# Reshaping a nanobody against a CoA-binding protein

The target is a CoA-binding protein from Ignavibacterium sp., possibly just one domain of it: MNSKISIDSFLSKKNIAVVEVSSKGKGFGTAVFSHLKKNEFNVFGVNINGGIYENEKLYKSLTLMPEKIDAVVTVVPSVETEKVITEANELRIKDIWMQ

The starting nanobody is: QVQLVESGGGLVQAGGSLRLSCAASGFTSSNAIFGWYRQAPGKEREFVAAIPSTDPKGYYADSVKGRFTISRDNAKNTVYLQMNSLKPEDTAVYYCAVLLFGFSGGLTIEAYWGQGTQVTVSS

Modelled complex:
Amino acid sequence: MNSKISIDSFLSKKNIAVVEVSSKGKGFGTAVFSHLKKNEFNVFGVNINGGIYENEKLYKSLTLMPEKIDAVVTVVPSVETEKVITEANELRIKDIWMQ
Amino acid sequence: QVQLVESGGGLVQAGGSLRLSCAASGFTSSNAIFGWYRQAPGKEREFVAAIPSTDPKGYYADSVKGRFTISRDNAKNTVYLQMNSLKPEDTAVYYCAVLLFGFSGGLTIEAYWGQGTQVTVSS
């Protein structure tokens, strides 16, 4: 199934959360995180266990992040991903991209 | 008209190897991440491996790390999955996927999937 989403034109100023990012450099979410970061987006990684990846702190939840999150990108569904999506809805984050 | 065509699946004995190929066409992008997913009967589709178009570093699921290697041939716009030390648990339909990123004027993400290739590992 093919999908497309567009996140608004001022994304260089928006905070994007990627779910989930591995401190050990594993998973598709980690690849997305690194790619967006290399293209200079403000990106934050979610990992239920916290940790650090490439000198970036990983956060256990969206509310623990140091900035308000404008968009959430998830690539692989999981139980942990569902919890973060529920949190995003409660925070009224409207731009949610799901694989 | 993005197209992804997988090949290389088949039947192999446990401990054996297969190499999957995914020929991609219909886009010119230095901002892509290619991936392999798999789905066994009655199970959810799961991530296997990914590689960005601009970085030789592969990203892997824990279940395949050390046994599978993802690689890319930019000249052929083709992505490979070398699968070694195969186990019956690796039996699945393997799907090639690509995420295409657009950064002009904002962020766009498009996902495209191939039709899949069957890999069967007998004990």

Residues are numbered sequentially along each chain, not by an antibody scheme. The nanobody's CDR1 and CDR2 sit against the target helix running from F28 to N39, with framework residues helping to cover the target's F28. CDR3 reaches the helix too, then pairs its backbone with the target's N-terminal strand.

Every structure and binding outcome here is computed, and none is measured. Each mutant is built from the working design, the best so far, and compared with it.

1. What does P52E do in CDR2? The proline has no lasting contact with the target. With glutamate, computed binding goes up, and the swap is kept. E52 hydrogen-bonds to the target's S34 and H35, rests against H35 and forms a salt bridge with K38, while the binder's Y59 gains a bond to S34. An acid seems well matched to this polar, positively charged patch.

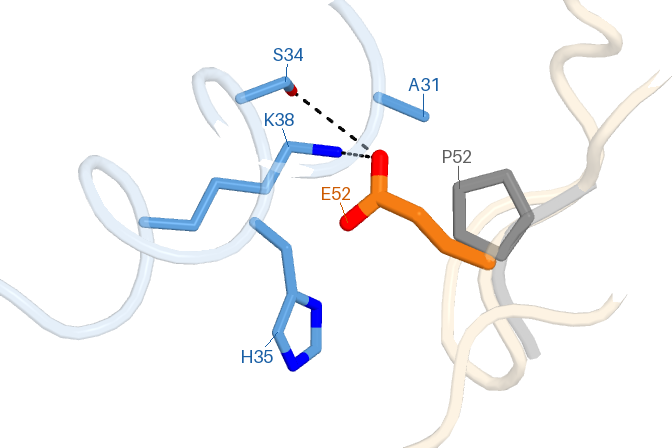
P52E near the target's S34, H35 and K38, with the old side chain gray, the new one orange and target residues blue. Dashes in these pictures mark polar contacts in a single prediction; the discussion ignores those that don't recur across predictions.

2. How does G105R fare in CDR3? The glycine makes a backbone hydrogen bond with the target's S9. Predicted affinity is about the same, so glycine stays. Arginine only grazes the target's D8 and S9, and the lost bond apparently matters little.

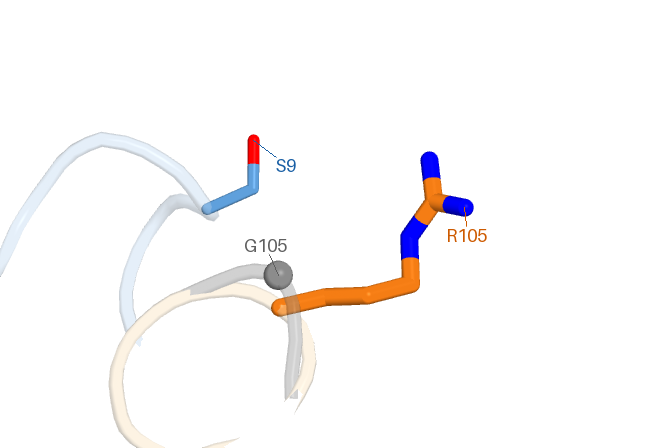
G105R beside the target's S9.

3. What about L99R? This CDR3 leucine lies against the target's F28. The mutant is expected to be a weaker binder. Arginine still touches F28 and hydrogen-bonds to the target's Q99, but the binder's Y37 loses the target's F28 and V76. A charge in this greasy cluster probably costs more than new hydrogen bonds repay.

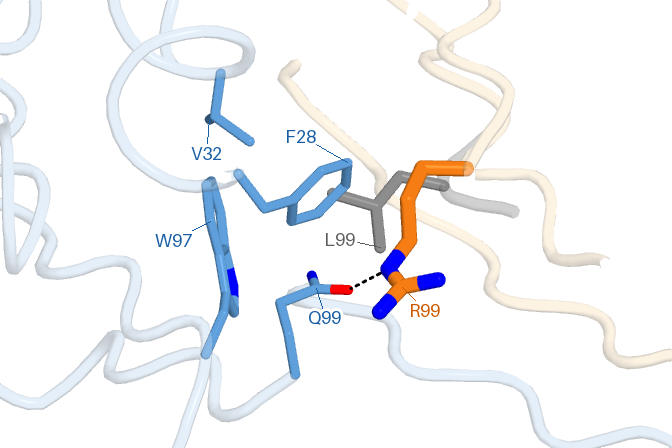
L99R among the target's F28, V32, W97 and Q99.

4. What happens with A111M? The CDR3 alanine pairs its backbone with the target's S3. Predicted affinity increases, and M111 joins the working design. Methionine reaches the target's F28, V75, W97 and Q99, and its backbone bonds to I5 in this model. The binder's residues 107 to 109 give up some strand contacts, but filling a largely hydrophobic pocket likely outweighs that.

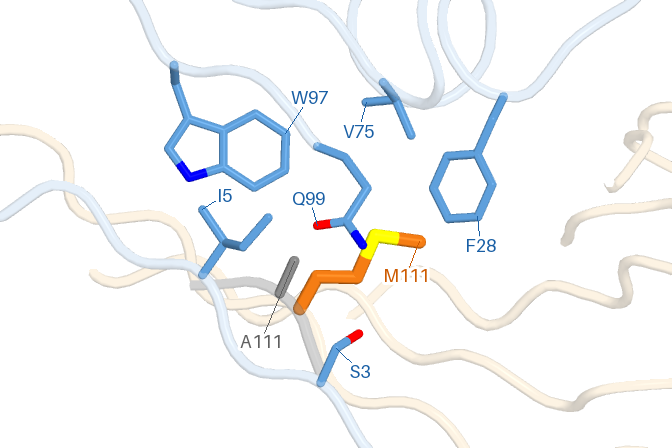
A111M with the target's S3, I5, F28, V75, W97 and Q99.

5. How does E52W compare? The glutamate engages the target's S34, H35 and K38. Computed binding drops sharply. The mutant has no reliable docked position, so its contacts cannot be read. Losing the acid and adding a bulky ring could both contribute.

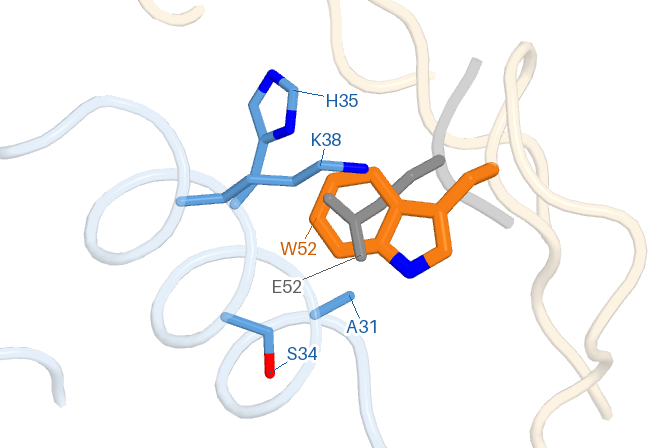
E52W with the target's A31, S34, H35 and K38.

6. What follows from F103A? This CDR3 ring leans on the target's N39 and F41. Predicted affinity decreases. Alanine keeps no steady contact, presumably because it is too short to reach that end of the helix.

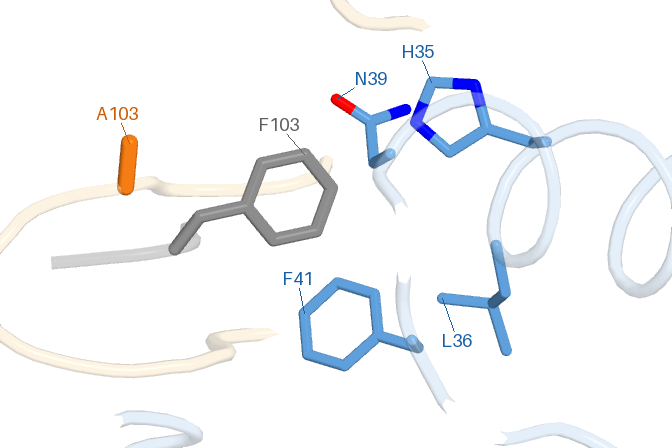
F103A near the target's H35, L36, N39 and F41.

7. What do A32Y and L100I do together? A32 in CDR1 just brushes the target's H35, and L100 in CDR3 has no regular partner. This mutant is expected to be a stronger binder, and both swaps carry forward. The new side chains touch no more than the old ones. Elsewhere, the binder's T54, E110 and W113 gain the target's H35, K4 and V76 respectively, while its I33 leaves H35. The loops may settle differently, but the contacts offer no clear explanation, and neither swap can be credited alone.

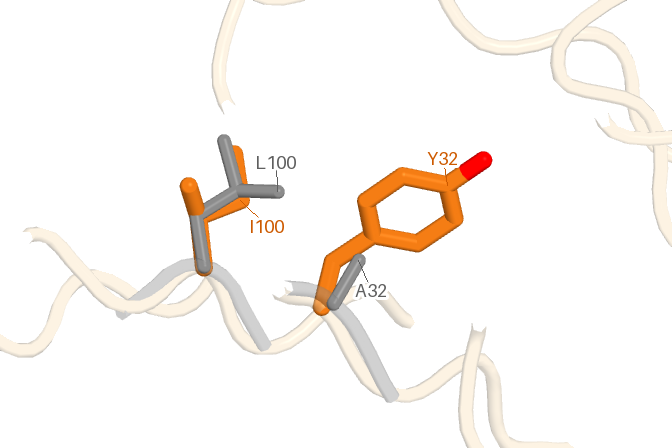
A32Y and L100I, with no target residue close enough to draw.

8. Where does Y59L lead? The CDR2 tyrosine covers the target's T30 and A31 and hydrogen-bonds to S34. Computed binding goes down. Leucine keeps the packing but cannot make that bond, and the binder's K57 loses its bond to the target's Y53. The hydroxyl-tipped ring may help seat the whole loop.

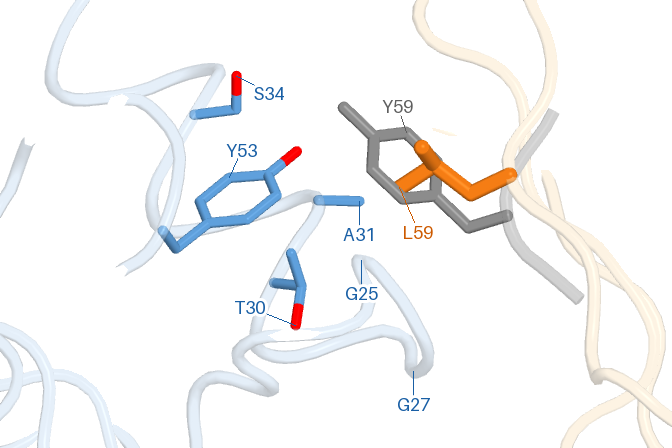
Y59L with the target's T30, A31, S34 and Y53.

9. What comes of combining N31G and G105L? In the working design, N31 of CDR1 rests on the target's H35 and hydrogen-bonds to it, while G105 skims D8 and S9. The mutant is expected to be a much weaker binder. G31 hardly meets H35, the binder's T54 loses it too, and L105 only grazes the target's S9 and F10. The loosened hold on H35 is the likelier cause, though this pair cannot establish that.

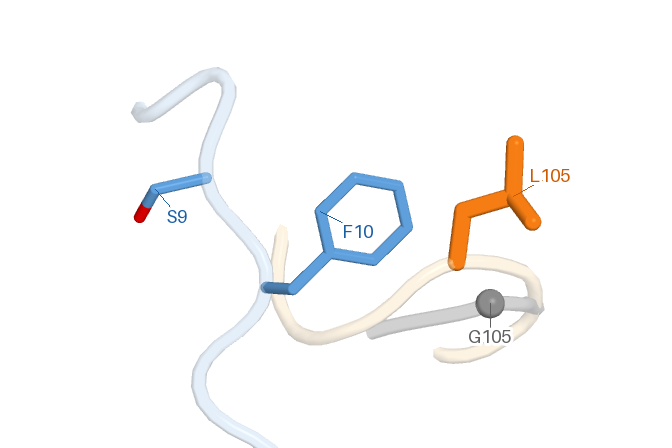
G105L beside the target's S9 and F10.

10. And Y59S? The tyrosine's partners are again the target's T30, A31 and S34. Predicted affinity decreases. Serine loses all of them and merely brushes the target's G25, while the binder's E52 drops its bonds to S34 and H35. Taken with leucine, this suggests that neither packing nor a hydroxyl alone replaces tyrosine.

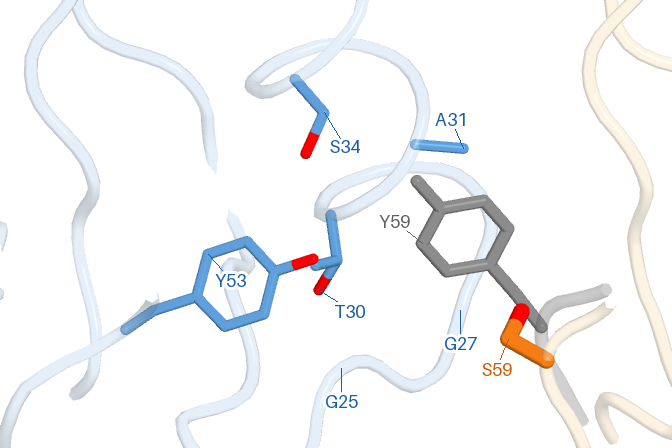
Y59S with the target's G25, T30, A31 and S34.

11. What is the effect of E52L with M111L? E52 holds the target's S34, H35 and K38. M111, its backbone now paired with the target's S3, contacts F28, V75, W97 and Q99. Computed binding falls steeply. L52 touches the target's A31 and H35 but makes no polar bonds, and L111 no longer reaches F28 or V75. Either loss could be responsible.

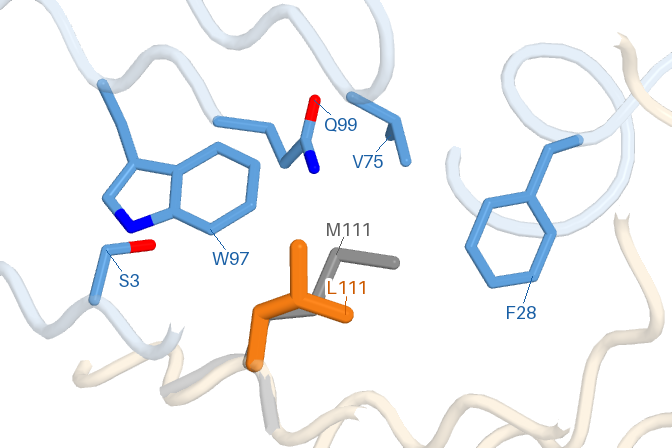
M111L with the target's S3, F28, V75, W97 and Q99.

12. How do I33V and F103P play out? I33 in CDR1 sits on the target's F28, A31 and V32, and F103 on its N39 and F41. Predicted affinity decreases greatly. Valine keeps those partners and adds H35, whereas proline loses contact and the binder's L107 slips off the target's L36. Given the alanine result, the missing ring is a plausible cause, but valine's share is unknown.

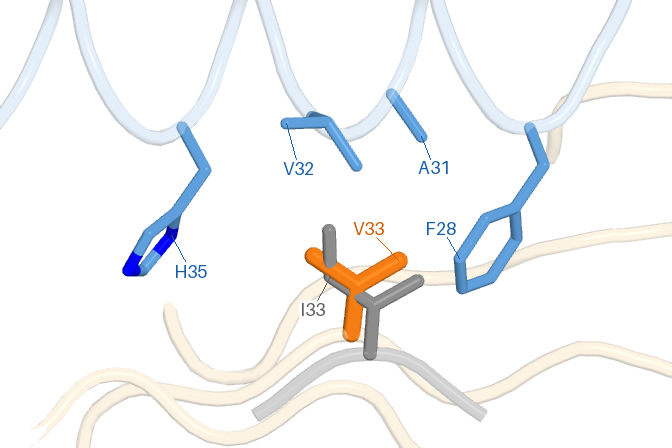
I33V against the target's F28, A31, V32 and H35.

13. What if E52L is paired with K57I? Alongside E52's bonds to the helix, K57 in CDR2 hydrogen-bonds to the target's Y53 and forms a salt bridge with its E54. A far weaker binder is expected. L52 again just packs against the target's A31 and H35, and I57 finds no stable partner. Stripping both charges likely undoes CDR2's polar attachment, though their separate effects are unresolved.

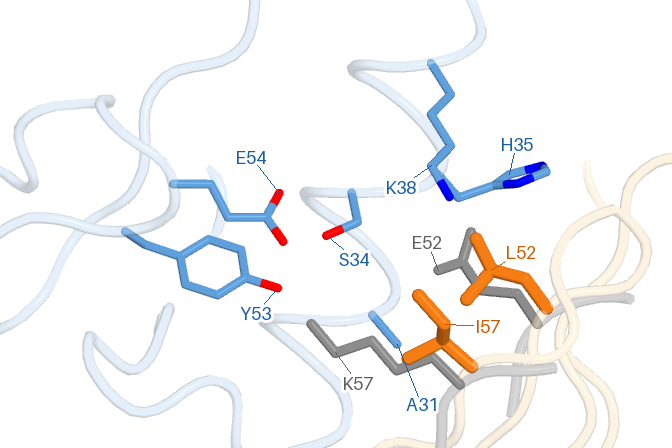
E52L and K57I with the target's S34, H35, K38, Y53 and E54.

14. What does E52Y bring? It replaces the acid bonded to the target's S34, H35 and K38. Computed binding goes down a long way. As with tryptophan, no dependable pose emerges. Tyrosine can hydrogen-bond, so the result hints that glutamate's charge or slimmer shape matters.

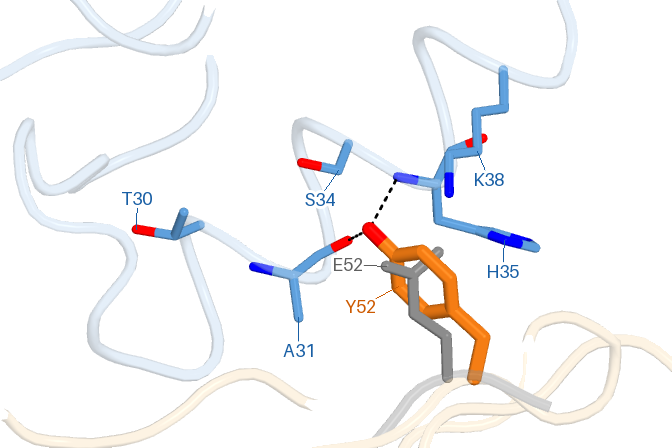
E52Y with the target's A31, S34, H35 and K38.

15. How does N31G do by itself? The asparagine touches and hydrogen-bonds to the target's H35. Predicted affinity falls sharply. Glycine scarcely reaches H35, and the binder's T54 again loses it. This swap is enough to account for the earlier drop with G105L, probably through the missing bond and perhaps a floppier CDR1.

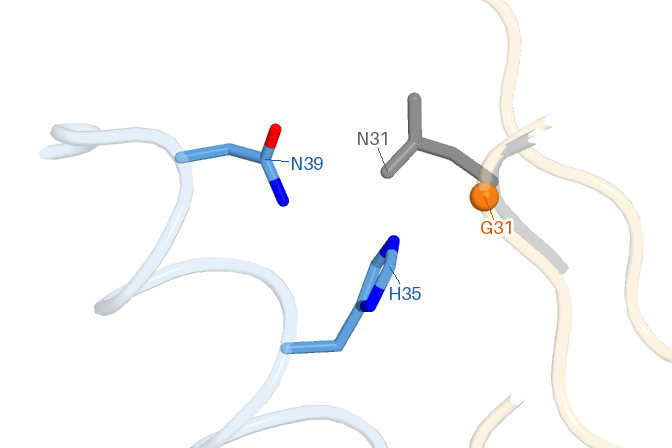
N31G near the target's H35 and N39.

16. What does F101W change? This CDR3 phenylalanine nestles against the target's H35 and L36. The mutant is expected to be a much weaker binder. Tryptophan keeps H35 but loses L36, the binder's N31 comes off H35, and its E52 loses the bond to the target's S34. The larger ring seems to disturb the arrangement around the histidine.

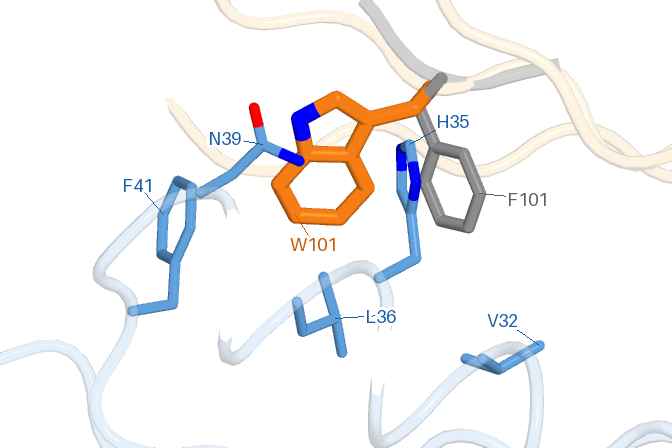
F101W with the target's V32, H35, L36, N39 and F41.

The best design overall carries A32Y, P52E, L100I and A111M: QVQLVESGGGLVQAGGSLRLSCAASGFTSSNYIFGWYRQAPGKEREFVAAIESTDPKGYYADSVKGRFTISRDNAKNTVYLQMNSLKPEDTAVYYCAVLIFGFSGGLTIEMYWGQGTQVTVSS

Its predicted binding is far stronger than that of the starting design, and the modelled interface is moderately confident.

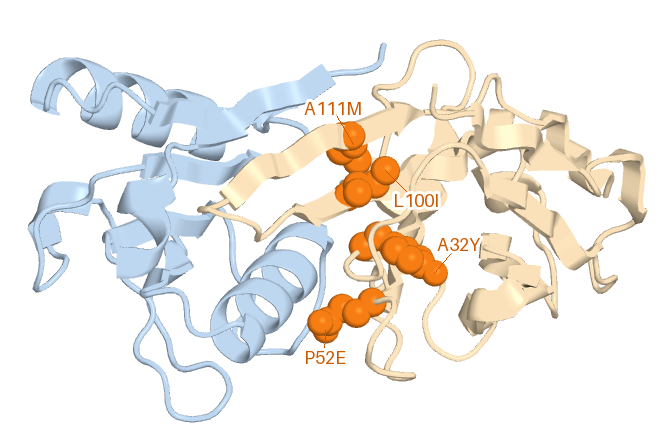
The final complex, with the target pale blue, the binder pale orange and side chains that differ from the start as orange spheres.

So what does this target want? Around its S34, H35 and K38, the predictions favor polar partners: glutamate at binder position 52, asparagine at 31 and tyrosine at 59. They favor hydrophobic side chains around its F28 and W97, with leucine at binder position 99 and methionine's long reach at 111. Phenylalanines at binder positions 101 and 103 suit the stretch from the target's H35 to F41.

The best model also retains CDR3's strand pairing and K57's salt bridge, though neither is tested in isolation, while Y32 and I100 are supported only as a pair. Position 105 tolerates arginine without benefit. The predictions argue against large aromatics at 52, a positive charge at 99, a bigger ring at 101, and trimming the side chains at 31, 59 or 103.